Minibinder mutants against sialate-O-acetyltransferase

The target is a sialate-O-acetyltransferase from Bacteroidota.

Target sequence: MNRLHSWAKILFIVSLLLSACSKKENGQEENKIPPNTKKADPPKEYPTPAPIINSFGVYYGQRQSLFEVLPISQDDVIFLGNSITDGGEWMELFADKNIKNRGISGDTTKGVYARLGNILRGKPKKIFLMIGINDLGQNISVETVVEGIKNIIKKISTDSPQTKLYVQSILPTNNTFGIYPSGYMRHQSIADLNEKIKNLCKENALVYIDLYKEFVTPGTQLLDPAYTNDGLHLVGKAYFKWRDLILPFVKE

Starting binder sequence: SLAEAMKGMSEEEQAEFMRKVALKDAKRLKAKLKYKLANTGDPDKKEKIKKMISLTEQIIDLLENGPDDIEDEVIELLYRAMAYA

Computed backbone of the complex, before any changes:
Amino acid sequence: MNRLHSWAKILFIVSLLLSACSKKENGQEENKIPPNTKKADPPKEYPTPAPIINSFGVYYGQRQSLFEVLPISQDDVIFLGNSITDGGEWMELFADKNIKNRGISGDTTKGVYARLGNILRGKPKKIFLMIGINDLGQNISVETVVEGIKNIIKKISTDSPQTKLYVQSILPTNNTFGIYPSGYMRHQSIADLNEKIKNLCKENALVYIDLYKEFVTPGTQLLDPAYTNDGLHLVGKAYFKWRDLILPFVKE
Amino acid sequence: SLAEAMKGMSEEEQAEFMRKVALKDAKRLKAKLKYKLANTGDPDKKEKIKKMISLTEQIIDLLENGPDDIEDEVIELLYRAMAYA
């Protein structure tokens, strides 16, 4: 027998046994790893890093591969989105161990859709979604972004109908900083997208959370410079404002 | 990946690398089984988990302390452990 073939078989069978030990017996306990116990095992049956959907292939693959092995359970509240979600220390902001960050810098509606399967197998209690600004930054049309969000909504309702989905407006941006390409600074397109997301939520009986109006400089479409240092991403005090605005929904 | 990590290795080096990976994975399996045993009340399930732990300990001993050509013995023990899964 070829020795390398035998070792490949050994590794495969051990991975099957590791998978079997992670399977729910009575619903809850096997999907919840206590915070102070073992690291999750590296997956053999999990995919290679996702194809580059945007320019963040290396980092994206690192984050996605970690999320593929981290548990999600029916008690969890998931924050799902891009860099703006990635940058939030949500567990600390809410002082709640059931709140899980699933943001990946650079992510788009297509990227979020592609990784929903792992999230939805856990049947989480709630998902807070914010996605679309990177799509616009890549010059994808408002109409196409709306279809991407519609596909995400449909997949969640189909695969985990008990999960309560909260769809958040995307935040304003501010073109006065001169750092990001003009596609991220399509201020009217951001407003148009948010109006279409609001209508999509109404059509699907979903909670729409209008964060946009709380983050603009009043009378403008610009992200208040008090909340940003680059015109796109948030500084620390902005995350506390965000927390306070959504706290009633996180707690309900 | 394993293929990338083993690039440029001889067959003997690849076998030794895969043996080390198998040892790490077997130790993780033992830890998961011990956690599962502590959180299972059903006596029939407890008995199966205990047998899986014993077989996994034998696998770890072979991987850690056994001779160079243990593949068939490890495979047999793994199949026996699968029968209880």
């Amino acid at each position: 027998m070829n020795r390398l073939h035998s070792w490949a078989k050994i590794l495969f069978i051990v991975s099957l046994l590791l998978s079997a030990c992670s399977k729910k017996e009575n619903g809850q306990e096997e999907n919840k790893i206590p915070p102070n116990t073992k690291k999750a095992d590296p997956p053999k049956e999990y995919p290679t890093p996702a194809p580059i959907i945007n320019s963040f292939g290396v980092y994206y693959g690192q984050r996605q591969s970690l999320f593929e092995v981290l548990p999600i359970s029916q008690d969890d509240v998931i924050f799902l989105g891009n860099s703006i979600t990635d940058g939030g220390e949500w567990m600390e902001l809410f002082a709640d161990k059931n709140i899980k960050n699933r943001g990946i810098s650079g992510d788009t509606t297509k990227g979020v859709y592609a990784r929903l399967g792992n999230i939805l197998r856990g049947k989480p209690k709630k998902i807070f979604l914010m996605i679309g600004i990177n799509d616009l930054g890549q010059n994808i049309s408002v109409e196409t972004v709306v279809e991407g969000i519609k596909n995400i909504i449909k997949k969640i309702s189909t695969d985990s109908p008990q999960t309560k989905l909260y769809v958040q407006s995307i935040l304003p941006t501010n073109n006065t900083f001169g750092i990001y390409p003009s596609g991220y600074m399509r201020h009217q397109s951001i407003a148009d997208l948010n109006e279409k997301i609001k209508n999509l939520c109404k059509e699907n009986a979903l909670v729409y959370i209008d964060l946009y109006k709380e983050f603009v400089t009043p009378g403008t479409q610009l992200l208040d410079p008090a909340y940003t240092n680059d015109g796109l991403h948030l500084v620390g005090k902005a995350y506390f404002k965000w927390r306070d605005l959504i706290l009633p929904f996180v707690k309900e | 990946s394993l293929a990338e990590a083993m690039k440029g290795m001889s067959e003997e080096e690849q076998a030794e690398f895969m043996r080390k990976v198998a040892l790490k994975d077997a130790k993780r399996l033992k830890a998961k089984l011990k956690y599962k045993l502590a959180n299972t009340g059903d006596p029939d399930k407890k008995e199966k988990i205990k047998k899986m732990i014993s077989l996994t300990e034998q696998i770890i001993d072979l991987l850690e302390n056994g001779p160079d050509d243990i593949e068939d013995e490890v495979i047999e023990l793994l199949y026996r452990a699968m029968a209880y899964a």

Every structure and binding effect described here comes from a prediction model, and none has been measured.

The mutant E11D+A22Y+K45L is predicted to bind much worse than the starting design, which remains the baseline. The model cannot place it reliably, so only the old contacts offer clues. E11 rests against target L4, and K45 forms a salt bridge with target E25 that leucine cannot make. A22, in binder helix 2, sits just off target W7, I10 and L11, where a tyrosine may not fit.

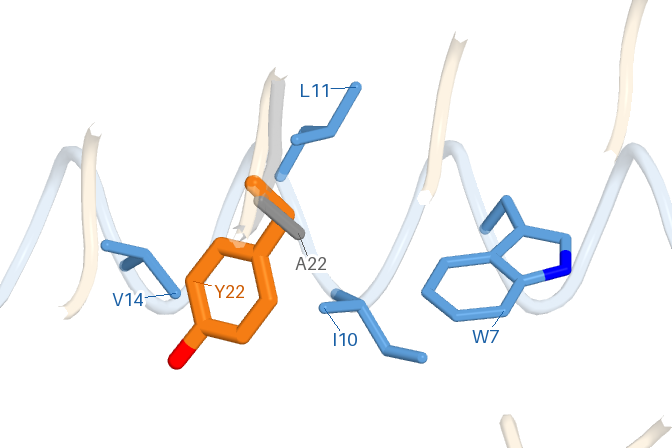
A22Y near target W7, I10, L11 and V14, with the mutant overlaid on the earlier pose, the old side chain gray, the new one orange and target residues blue. Each close-up shows one of several predicted models, with close polar atoms joined by dashes; the text follows the consensus of the predictions, so the two can differ.

With A15Y+A31L+Y35R, predicted binding is about unchanged, and the baseline stays. Y15 lies against target R3, L4 and W7, which alanine only grazes, while L31 and R35 find no lasting partner. The binder shifts and its E11 and Q14 leave target L4, perhaps cancelling the gain.

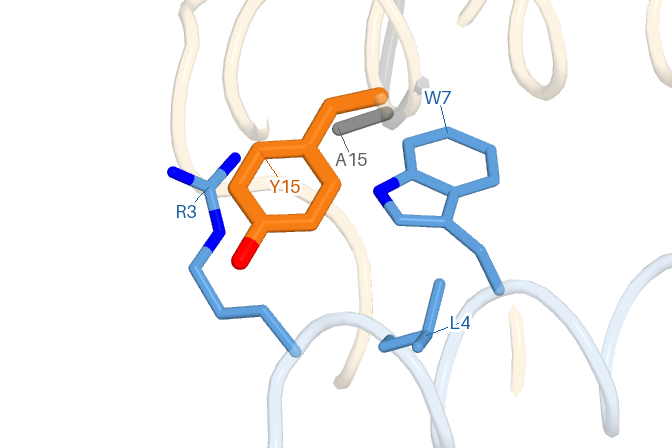
A15Y beside target R3, L4 and W7, with the old binder overlaid on the new pose.

K24R+D25E+K32L is predicted to bind better and becomes the baseline. All three mutations lie in helix 2. Where K24 has no stable contact, R24 hydrogen bonds to target S157 and the backbone of N204, and leans on L206. The longer E25 keeps the contact with target L18 and adds a salt bridge to K164. L32 gives up lysine's hold on target L18, C21 and S22. The binder shifts, bringing M9 onto target K202 and F17 onto K202 and A205. Engaging this second patch, beyond the target's N-terminal helix, probably outweighs the loss.

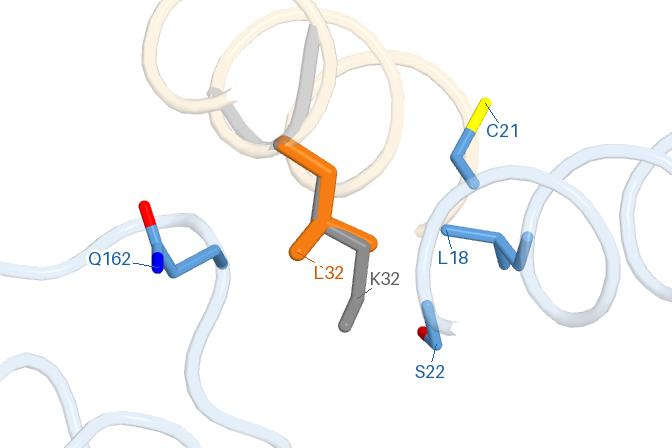
K32L near target L18, C21, S22 and Q162, with the old binder overlaid on the new pose.

For M18H+K20R+A81G, the model predicts much worse binding and finds no dependable pose, so the mutant is dropped. M18 nestles against target W7, A8 and L11, a hydrophobic surface likely to suit a polar histidine poorly. K20 and A81 are at the fringe of the interface, though glycine could also destabilize binder helix 4.

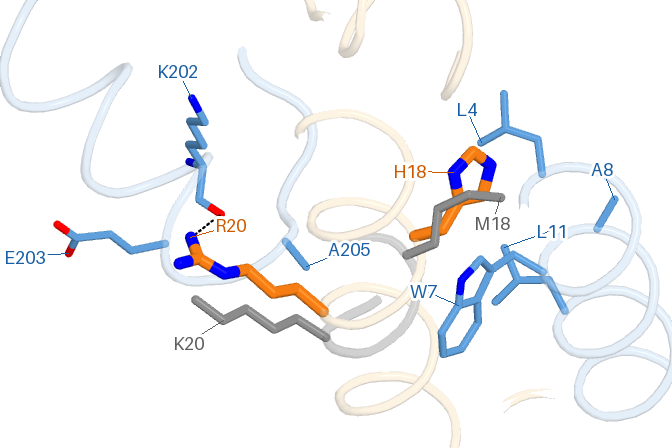
M18H and K20R with target L4, W7, A8, L11, K202, E203 and A205.

V21L+I75M+M82L makes no real difference to predicted binding and is not kept. M75 covers target S6, K9 and I10 just as isoleucine does. L21 keeps target L11 but loses A205, and L82 keeps L17 but loses I13. Binder E25 and R28 both leave target K164, removing an attraction and a repulsion together.

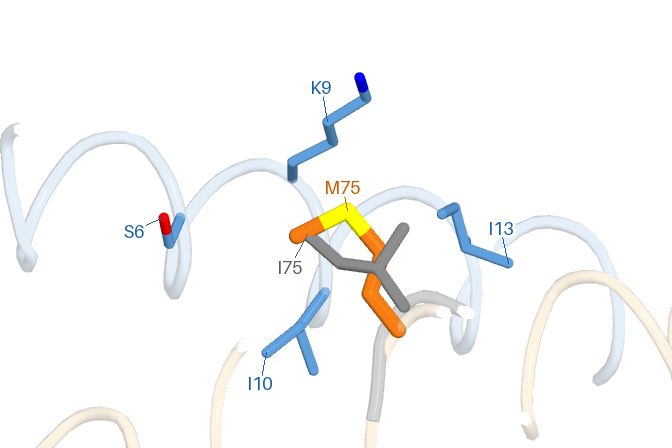
I75M beside target S6, K9, I10 and I13.

M18D+A22W+A85Y is expected to bind much worse, has no reliable pose and is discarded. Aspartate puts a charge where M18 meets target W7, A8 and L11, and tryptophan adds bulk where A22 already touches W7. A85 only brushes target L17. The result echoes M18H and A22Y, although neither position is changed alone.

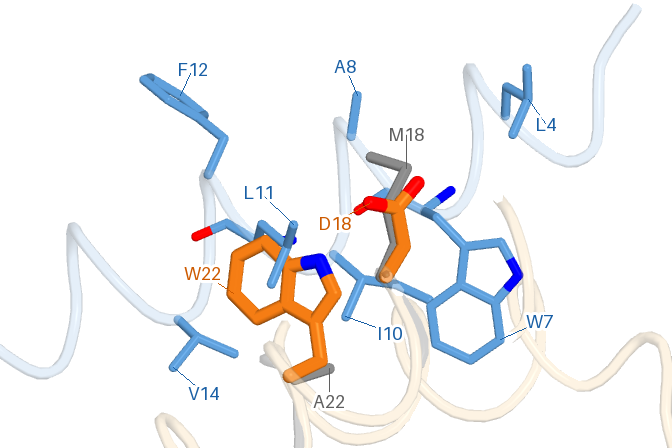
M18D and A22W near target L4, W7, A8 and L11, with the mutant overlaid on the earlier pose.

The prediction for S1N+F17I+R28F is worse binding, so the baseline holds. Position 1 has little contact either way. I17 loses the ring's contacts with target K202 and A205. F28 keeps target L18, but loses arginine's contact with K164 and its hydrogen bond to the Q162 backbone. As the binder shifts, M9, V21 and R24 also lose contacts, suggesting a looser grip on the second patch.

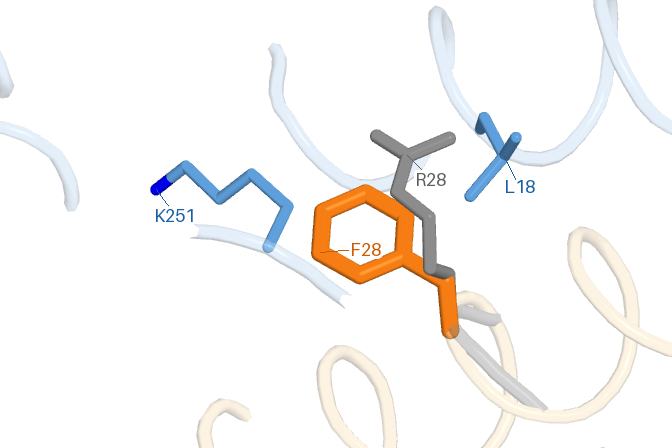
R28F with target L18 and K251, the old binder overlaid on the new pose.

Y35R+E71D+L78I is predicted to bind much worse, cannot be placed with confidence and is set aside. In the baseline, Y35 touches target Q74. E71, in helix 4, forms a salt bridge with target R3, hydrogen bonds to W7 and contacts S6 and I10, while L78 covers I10, I13 and V14. A shorter acid and a β-branched isoleucine may together spoil the fit of this helix.

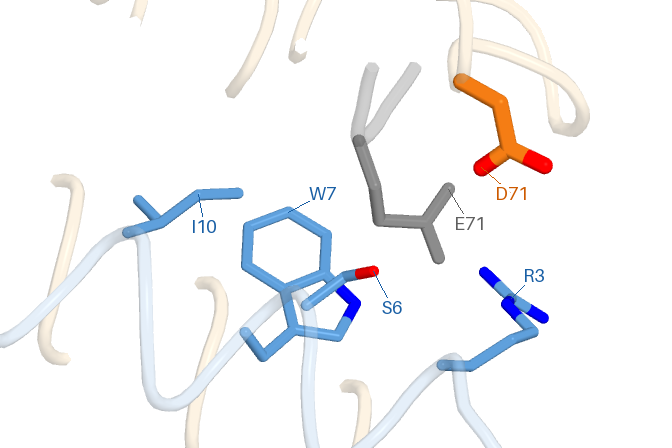
E71D near target R3, S6, W7 and I10, with the mutant overlaid on the earlier pose.

A15G+E71D+A81T is modelled as binding worse and is not carried forward. D71 keeps the salt bridge to target R3 and hydrogen bonds to S6, but loses I10 and the hydrogen bond to W7. Aspartate is thus compatible with a pose, but seems short for the site. T81 gains contact with target L17. G15 still only skims target L4 and W7 and may loosen helix 2, whose Q14 leaves L4.

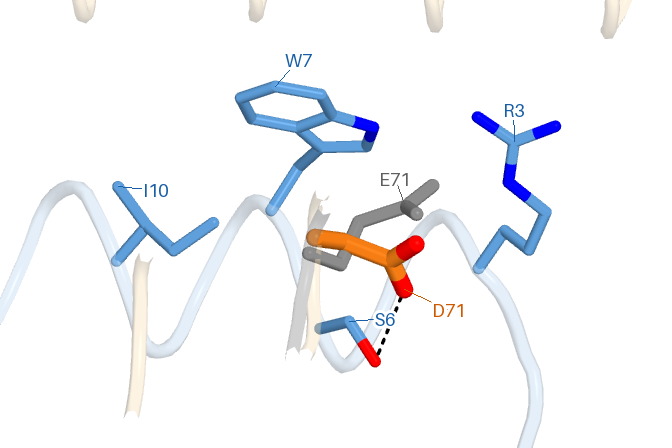
E71D beside target R3, S6, W7 and I10.

With A5Q+M9W, the binder is predicted to bind much better, and this mutant becomes the baseline. In helix 1, A5 has no steady partner, whereas Q5 hydrogen bonds to the backbone of target L206 and Y208 and rests against Y208. An amide suits the exposed backbone of such a loop. W9, in the following binder loop, takes over methionine's contact with target K202, offering the lysine a broad ring. Binder E13 also gains a salt bridge to K202. Either mutation, or both, may be responsible.

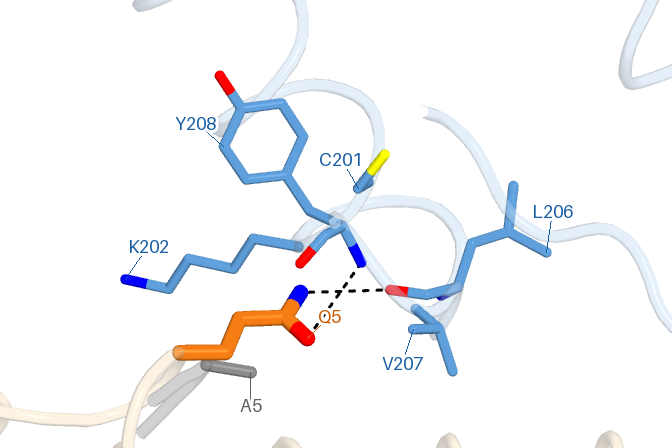
A5Q with target C201, K202, L206, V207 and Y208.

R24V+A26W+K36M is predicted to bind worse and is dropped. Valine cannot make arginine's hydrogen bonds to target S157 and N204, and only grazes that region. W26 reaches target I13, V14 and L17, well beyond alanine, and M36 touches C21 as lysine does. Elsewhere, contacts move toward target L11 and V14, and binder E71 loses its hydrogen bond to W7. The added hydrophobic contact apparently does not repay the polar losses.

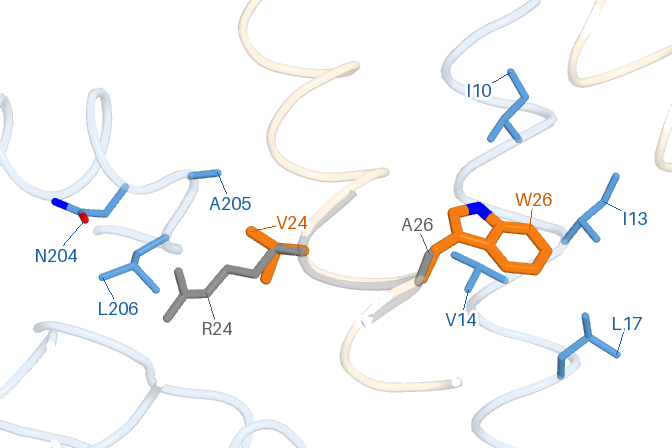
R24V and A26W with target I13, V14, L17, N204, A205 and L206.

Predicted binding holds level with L33Q+I70V+L78Y, and the baseline is unchanged. Q33 still meets target C21, and V70 still meets W7. Y78 keeps leucine's contacts and extends to target L17, so this site has room for a ring. Helix 2 gains target V14 but loses contacts with L4, L11 and L18, which may even things out.

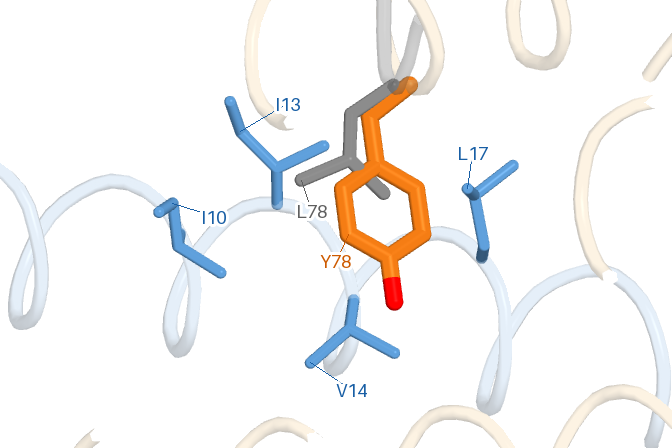
L78Y beside target I10, I13, V14 and L17.

E47Y+D68E+M82A is also expected to bind about as well as the baseline, and is not adopted. Position 47 stays clear of the target. E68 replaces a backbone hydrogen bond to target R3 with a salt bridge. A82 gives up most of methionine's contact with target I13 and L17, suggesting, as M82L does, that this position contributes little.

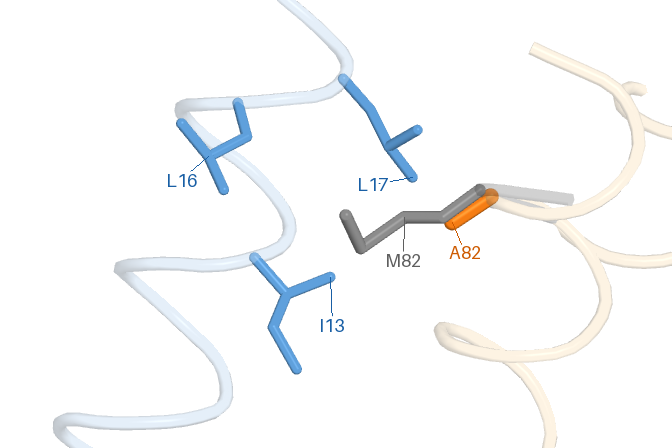
M82A near target I13, L16 and L17.

For W9F+F17K+D69F, predicted binding is much worse, no reliable pose emerges, and the baseline stands. W9 and F17 both lie against target K202. The mutations shrink one ring and replace the other with a positive charge that could repel that lysine. D69 only brushes target R3, though phenylalanine removes a negative charge near it.

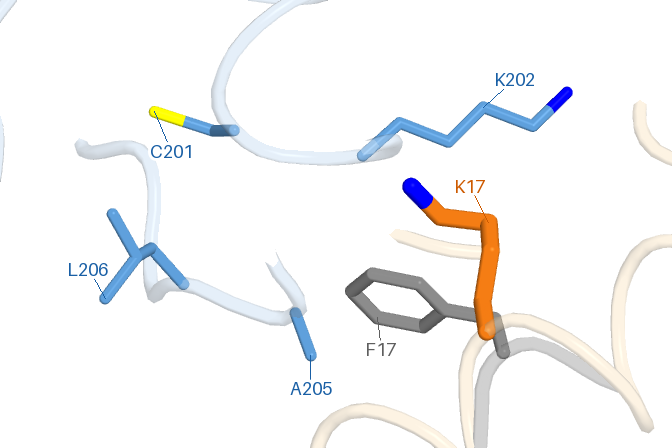
F17K near target C201, K202, A205 and L206, with the mutant overlaid on the earlier pose.

A15I+V21Y+Y35D is predicted to bind better and becomes the baseline. I15 settles against target R3 and W7, where alanine makes only glancing contact. Y21 keeps valine's contacts with target L11 and A205, adds V207 and hydrogen bonds to K164, so its ring and hydroxyl seem to tie the two patches together. D35 retains the hydrogen bond to target Q74 with less bulk. Binder M18 trades target A8 for L4, and A22 leaves W7. No mutant separates the three contributions.

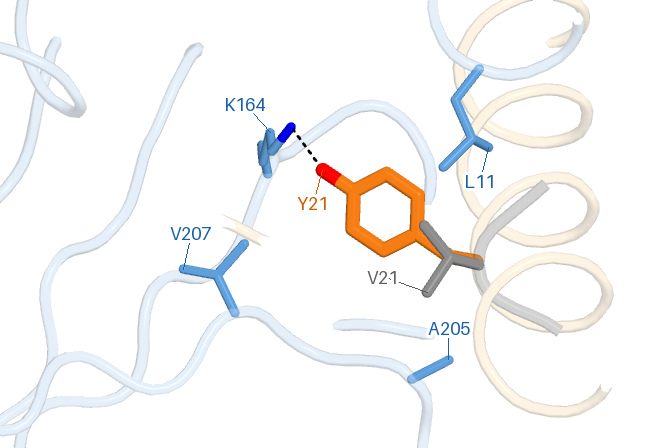
V21Y with target L11, K164, A205 and V207.

The best design overall carries A5Q+M9W+A15I+V21Y+K24R+D25E+K32L+Y35D. It has a confidently modelled interface and is predicted to bind much better than the starting design.

Final binder sequence: SLAEQMKGWSEEEQIEFMRKYALREAKRLKALLKDKLANTGDPDKKEKIKKMISLTEQIIDLLENGPDDIEDEVIELLYRAMAYA

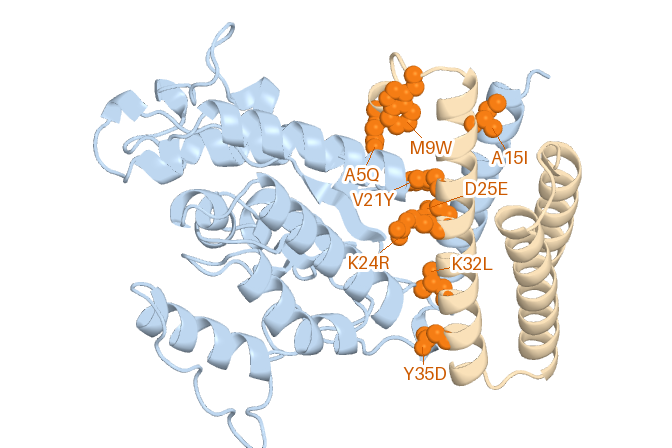
The final complex, with the target pale blue, the binder pale orange and side chains that differ from the start as orange spheres.

The predictions favor a binder that holds two patches of this target at once, though the evidence for each position comes from combined mutations. The first is the largely hydrophobic N-terminal helix, from target L4 to C21. Here the favored binder has methionine at 18, isoleucine at 15, a small residue at 22, leucine or tyrosine at 78, and a glutamate at 71 long enough to span target R3 to I10.

The second patch, around target S157 to K164 and K202 to Y208, calls for polar reach and aromatic rings. The predictions favor binder Q5 and R24 for backbone hydrogen bonds, W9, F17 and E13 around target K202, and Y21 and E25 toward target K164, with R28 kept beside target Q162. Binder positions 33, 47, 70, 75 and 82 appear tolerant. The changes to avoid, on these predictions, are polar residues at 18, large rings at 22, a shorter acid at 71, loss of the ring at 17, and hydrophobic replacements for the arginines at 24 and 28.